Designing an antibody Fv against a spore coat protein U domain

An arginine, with its long aliphatic stem and charged tip, sat at the centre of this site on a spore coat protein U domain-containing protein from Sphingomonas. All structures and outcomes here came from computation rather than an assay.

Target: MLGLSGQYRRNGGQALVDLGELSEGIAKVPLNMTVASTRAYRLEFVSKNNGQLRMADSNWSVPYQLMIGEKTLSLGSTANYTSSNTDPTRESLPMRFVIGSVAGKRAGLYSDLITVSIAPR

Starting Fv: VH: EVQLVESGGGVVQPGGSLRLSCVASGFTFRKTSMNWVRQAPGKGLEWVAFVFPKNGEKYYAESVRGRFTISRDDSKNTVFLQMDSLRPEDTAIYYCAKEDIYESDDDDVTITAHWGQGTLVTVSS VL: QSALTQPASVSGSPGQSITISCTGTTSDVEEYDFLSWYQQHPGKAPKAIIFDANKRLSGISNRFSGSKFGNTASLTISGLQAEDEADYYCAAEENLTITLFGGGTKVTVL

Predicted complex (target, then binder):
């Protein structure tokens, strides 16, 4: 079971996270994933743009990575976070976006879509 | 057998303070989220506060934010509610409740399945 | 802030069926996590009866059933009995962080 707390807006079954003006480094948007699980679990992350914030109708992009807890995940392919818990519990996992270089990037709106799922470990 | 026993209720004047305690048994307390839920006389249920396991995050109803503090002592299987700057509208029965997590269909779900008998707080001059 | 709306009261005769509605006011009920139902007799703590919209807790009579359509969840009590006279609350969690209770419904058995 997954929830999200922190700085985002609801959009139906989606969460809209505004990172503001992009700069290299960890984006200063406070987010936590909340999890309730009966057993050890795995979170699966799939980026539509394979770890790229992409400008619509262009080839411009800004690479980024996802931090869950203390782990940094590459979104170039399906990424996994594996829980350390084995018993029923509730957890709160810090979620951060690690923004790559913005040098020489065209000004505009960059976006991506991440699908998150939870499964037994 | 799960048991939750609240204590610390009483009569207090507006602006006063009380500390509620809930002693738990029959489950792994340190891995369990805990709630306080209140019910004013003749009124409905109102969730008050929630604390995650371990060094867990805390969440509060807007009506009590900044005045109430939830905390836990896992060595004593006890959850607390420190209530400061009490107001007449805080008059209620305060229930301690534990979260249960169940497997349902293709996901895990939560439910507040175990409740104490409550402790009465009266805020009146 | 989002709220769950229930009728203030519902009544029925012994042996009949009654239904209690629970409707979200600022978002679809489908957007809330873990719709649950609680029964409370006078002077007693609430007792959980339904979780995940339609699952009964252990020991709960099959006369109690839950369902969800669109923005509305429902609790149905069939074969109404005198001991079903109580207050009933729906509840949901918002993003696994906060719990919202409905205003409660008093059930009267005529």

Numbering ran sequentially along each chain, with VH and VL marking antibody residues. The arginine, target R90, began in salt bridges with VH E99 and VL E93. Each step was compared with the parent sequence, the best design up to that point.

In the first step, modelling VL E30G suggested essentially unchanged binding. This CDR-L1 glutamate had no steady target contact, so there was probably little to lose, although the glycine variant could not be placed reliably. The change was not kept.

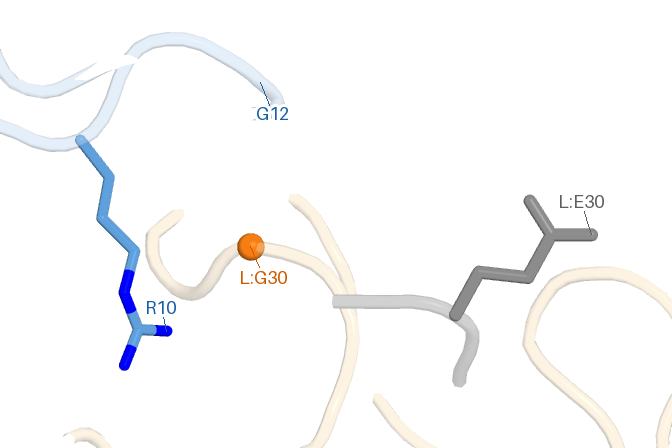
VL E30G, laid onto the parent's pose near target R10 and G12, with the old side chain gray, the new one orange and the target blue. Here and below, any dashes link polar atoms that lie close in one sampled model; the text follows the consensus of the predictions, so the two can differ.

What VH F52P did to predicted binding was weaken it. The CDR-H2 phenylalanine had rested against target T34, R90, E91 and S92. Proline's position was uncertain, but its small ring seemed unlikely to cover that surface, and the parent stayed.

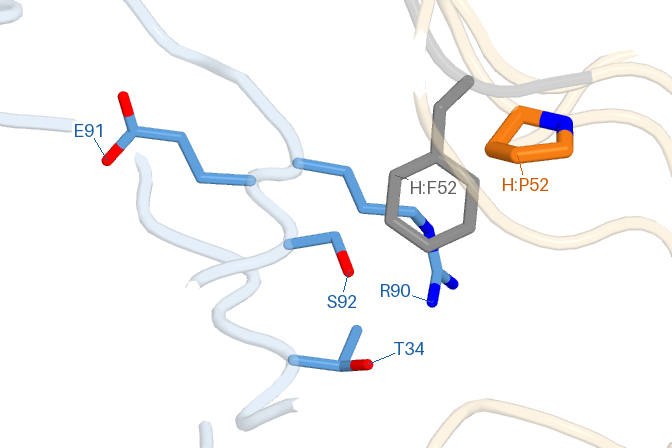
VH F52P beside target T34, R90, E91 and S92.

Introduced together, VH D107Y and VL L96I had little effect on computed binding. D107, in CDR-H3, had hydrogen-bonded to the backbone of target M1. L96, in CDR-L3, had lain against target M1, L2 and T34 through A36, with a backbone hydrogen bond to R90. No dependable pose emerged to explain the tolerance, and neither change was retained.

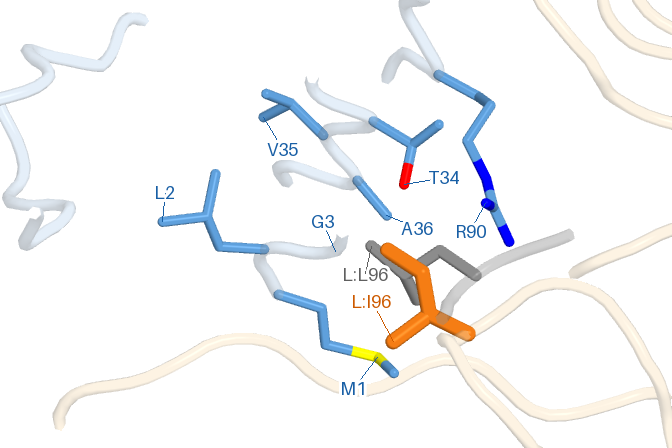
VL L96I among target M1, L2, G3, T34, V35, A36 and R90.

The pair VH S33N and VL N95Y lowered predicted affinity. S33, in CDR-H1, had only grazed target R90, while N95, in CDR-L3, had touched target G3 and L4 and hydrogen-bonded to Y8 and T34. Tyrosine may have been too bulky there, but the pose was unresolved and either change could have been responsible. Both were dropped.

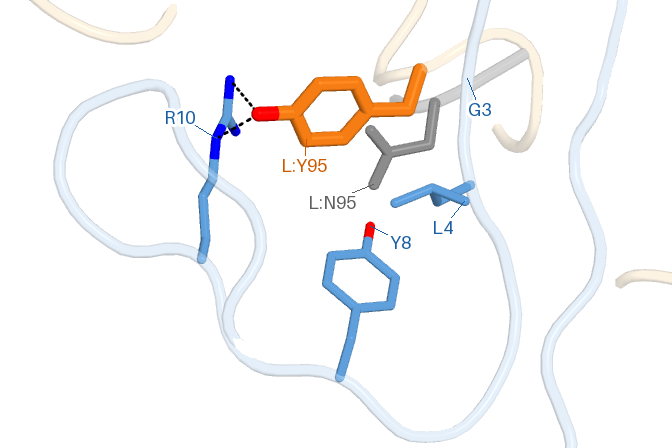
VL N95Y near target G3, L4, Y8 and R10.

Against the parent sequence, the variant with VH I101F and VL L96F was expected to bind more weakly. I101, in CDR-H3, had fitted against target A36, S37, T38 and T89, and L96 also bordered A36. Rigid rings may have crowded these neighbouring sites, though no reliable pose confirmed it. The parent was unchanged.

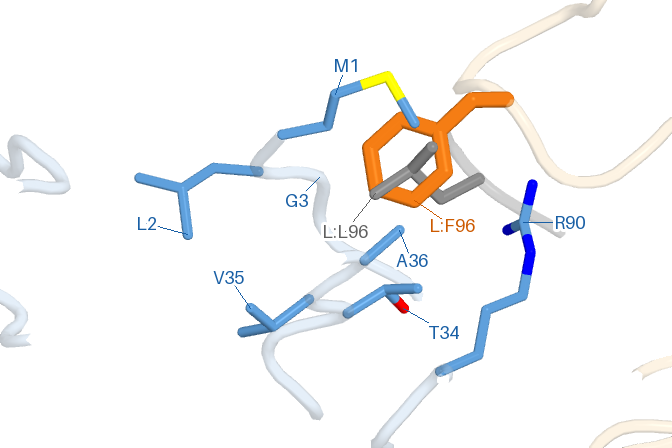
VL L96F among target M1, L2, G3, T34, V35, A36 and R90.

Modelling VH F52W with VL F34Y suggested poorer binding. Both enlarged an existing aromatic contact, F52 beside target R90 and the CDR-L1 residue F34 against target M1. The new rings could not be located with confidence. Taken with the proline result, this discarded pair hinted that phenylalanine was the size that suited VH 52.

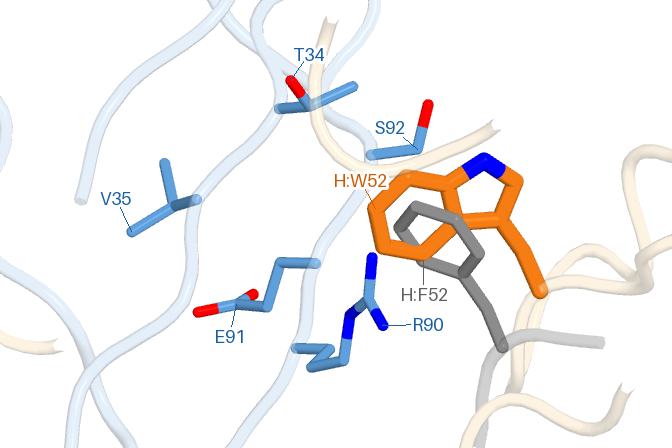
VH F52W near target T34, V35, R90, E91 and S92.

What VH I101F and VH D108N did to computed binding was reduce it. D108, in CDR-H3, had hydrogen-bonded to target S37 and T38, the stretch that I101 also touched. The variant's contacts were uncertain and it was set aside, but the recurrence of I101F cast suspicion on the ring.

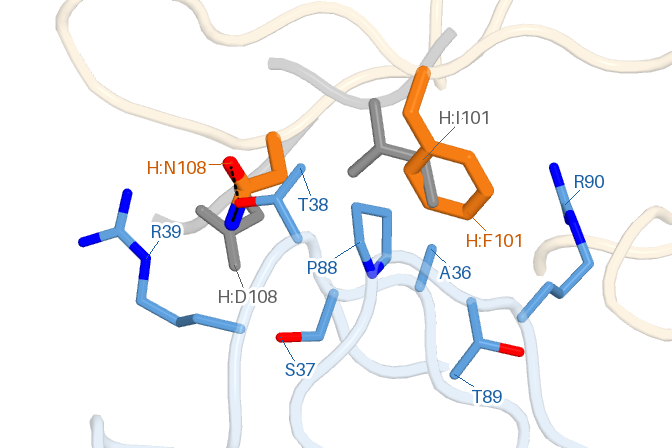
VH I101F and D108N near target A36 through R39 and P88 through R90.

When introduced together, VH E99I and VH I101E impaired predicted binding. This exchange within CDR-H3 removed a salt-bridge partner of target R90 and put a charge where isoleucine had packed. Either could plausibly have been costly, and the model gave no clear arrangement. The original residues stayed.

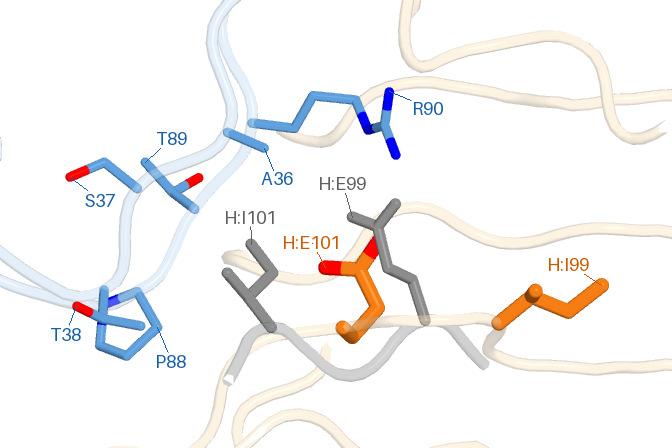
VH E99I and I101E, laid onto the parent's pose near target A36 through T38 and P88 through R90.

VH E99D with VH I101F lowered modelled affinity. Aspartate preserved the charge but was one methylene shorter, perhaps too short to reach target R90. With no trustworthy pose, and I101F again present, that remained a guess. Neither change was carried forward.

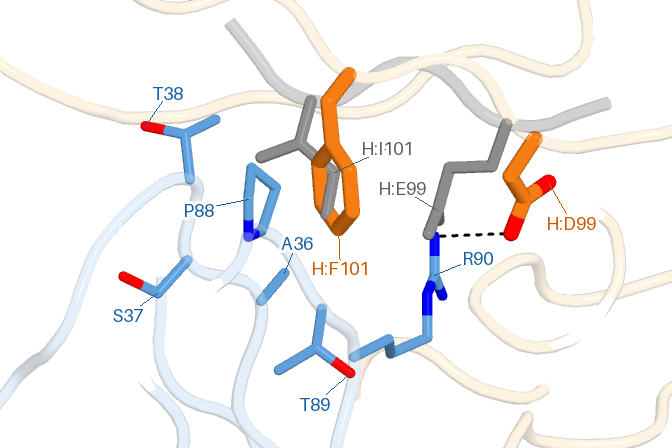
VH E99D and I101F near target A36 through T38 and P88 through R90.

Compared with the parent sequence, VH S33L was predicted to bind more tightly. Where serine had only brushed target R90, leucine packed against it. VH E99 also gained packing on R90, while VH F50 lost it. The likely lesson was that an arginine's stem offers a useful surface for a nonpolar side chain. This variant became the parent.

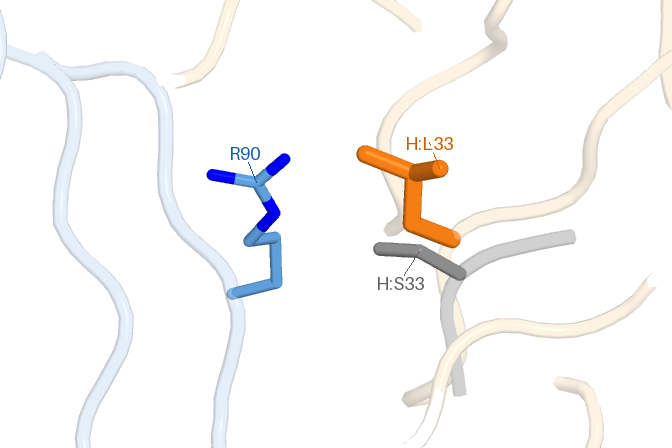
VH S33L beside target R90.

Modelling VL N95L suggested much poorer binding. In this parent, the asparagine hydrogen-bonded to target Y8 and R10 and made a backbone hydrogen bond with T34. Leucine could not be posed reliably. Its shape, its lack of an amide, or both may have suited this spot badly, and asparagine stayed.

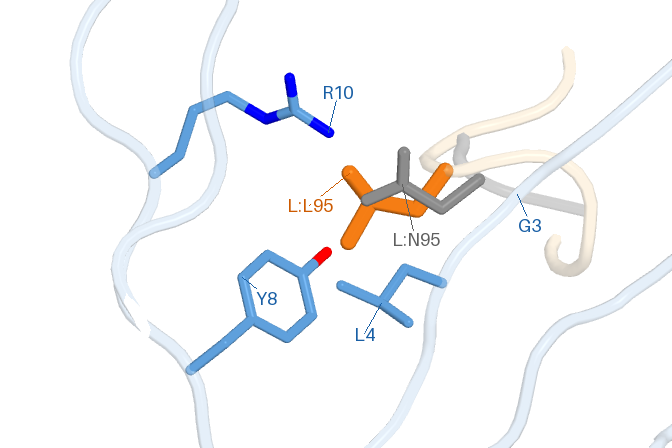
VL N95L, laid onto the parent's pose near target G3, L4, Y8 and R10.

What VH P53V and VH I101L did to predicted binding was weaken it greatly. P53 had lain against target R90, and I101 against T38. Losing proline may have loosened CDR-H2, while leucine moved the side-chain branch at 101. No firm pose separated these explanations, and the pair was discarded.

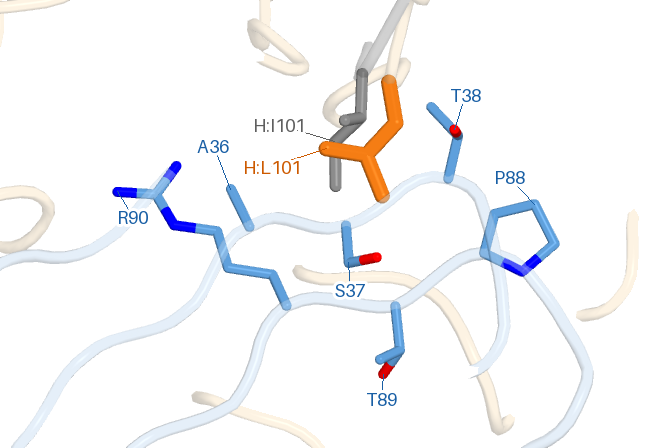
VH I101L near target A36 through T38 and P88 through R90.

Introduced together, VH T110V and VL E93L improved computed binding. T110, in CDR-H3, had scarcely reached target A36 and R90, while E93, in CDR-L3, had formed a salt bridge with R90. Both new side chains settled against target M1. Nonpolar packing around the methionine apparently outweighed the loss of that bridge, of VH I101's contact with T38, and of hydrogen bonds from VH D108 to S37 and VL N95 to T34. The pair entered the parent sequence and shared the credit.

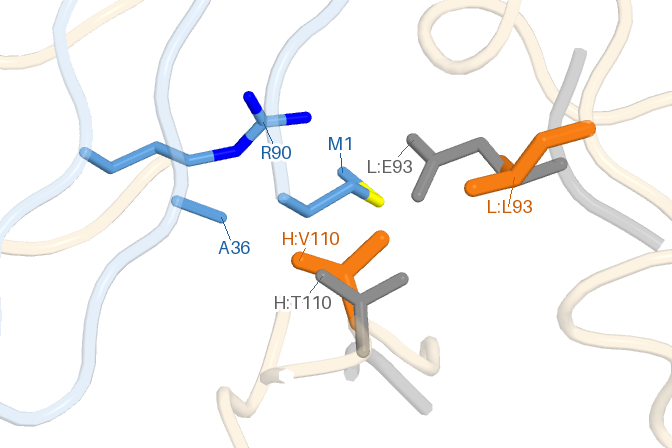
VH T110V and VL E93L near target M1, A36 and R90.

VL N95V with VL T97S left predicted affinity about the same. Valine packed against target Y8 in place of asparagine's hydrogen bond. Serine, also in CDR-L3, gave up threonine's hydrogen bond to target T34 and made only glancing contacts, while VH D108 gained a salt bridge with target R39. The amide at 95 was therefore dispensable in this setting, and compact valine may have fitted where leucine and tyrosine did not. The pair was not kept.

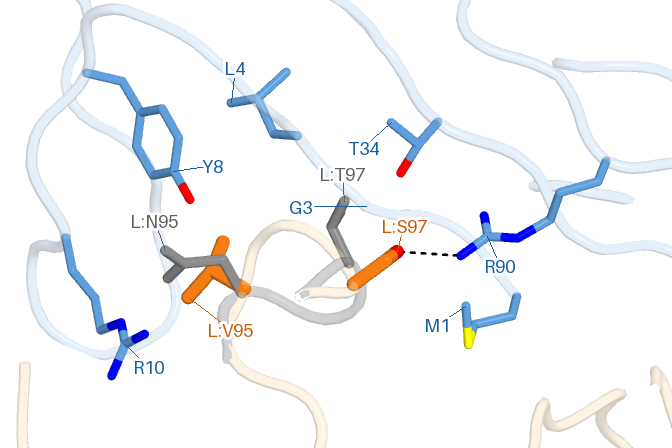
VL N95V and T97S near target M1, G3, L4, Y8, R10, T34 and R90.

Against the parent sequence, the variant with VH Y59S and VH D108S was expected to bind more tightly. In CDR-H2, Y59 had hydrogen-bonded to target S5 and S92, whereas S59 made no steady contact, and VH E57 picked up a bond to S5. S108 kept the packing on target S37 and the bond to the T38 backbone, but lost aspartate's other T38 contacts. VH K31 gained a backbone hydrogen bond with target R90, and VH I101 gained packing on S37, while VH N55, E57 and E99 each lost a contact. The smaller residues may have let the loops reseat, though the contacts did not clearly explain the gain. Both changes were kept.

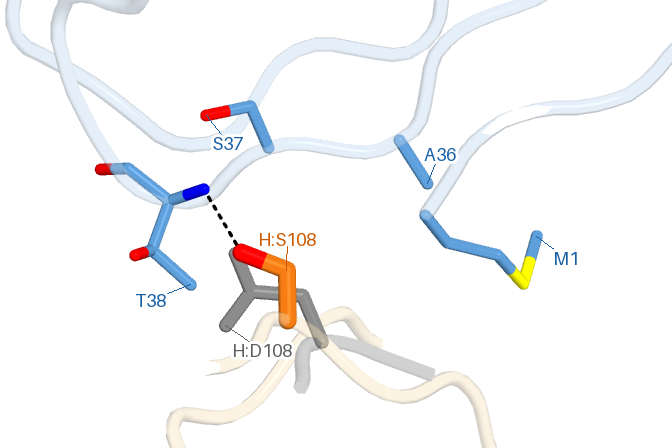
VH D108S near target M1, A36, S37 and T38.

This was the best design overall, carrying VH S33L, Y59S, D108S and T110V with VL E93L. It was predicted to bind far better than the start, with moderate confidence in its interface.

Final Fv: VH: EVQLVESGGGVVQPGGSLRLSCVASGFTFRKTLMNWVRQAPGKGLEWVAFVFPKNGEKSYAESVRGRFTISRDDSKNTVFLQMDSLRPEDTAIYYCAKEDIYESDDDSVVITAHWGQGTLVTVSS VL: QSALTQPASVSGSPGQSITISCTGTTSDVEEYDFLSWYQQHPGKAPKAIIFDANKRLSGISNRFSGSKFGNTASLTISGLQAEDEADYYCAALENLTITLFGGGTKVTVL

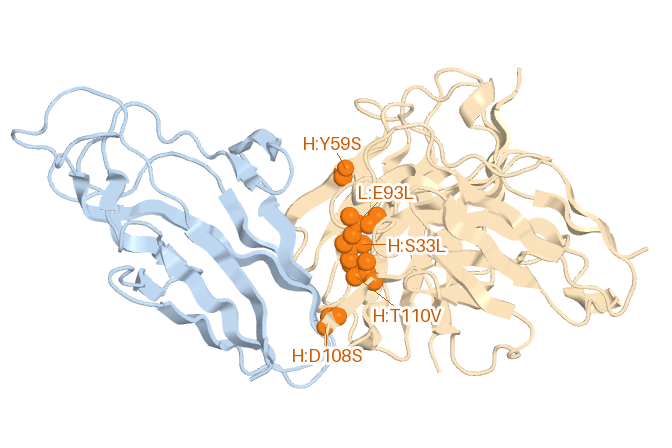
The final complex, with the target pale blue, the Fv pale orange and the side chains that differ from the start as orange spheres.

The predictions favored surrounding target R90 with nonpolar side chains, namely VH L33, F52 and P53, while VH E99 paired with its charge. At target M1 they favored a hydrophobic cluster of VH V110, VL L93 and VL F34, even at the cost of a salt bridge to R90. Along target A36 through T38 they favored isoleucine at VH 101 and accommodated a small polar residue at VH 108. VH K31 supplied a positive charge for target D87, VH E57 hydrogen-bonded to S5 and S92, and VL L96 packed on T34.

They disfavored proline at VH 52 and leucine at VL 95. On the less certain evidence of paired changes, they also argued against replacing VH P53, E99 or I101, and against larger rings at VH 52, VL 95 or VL 96.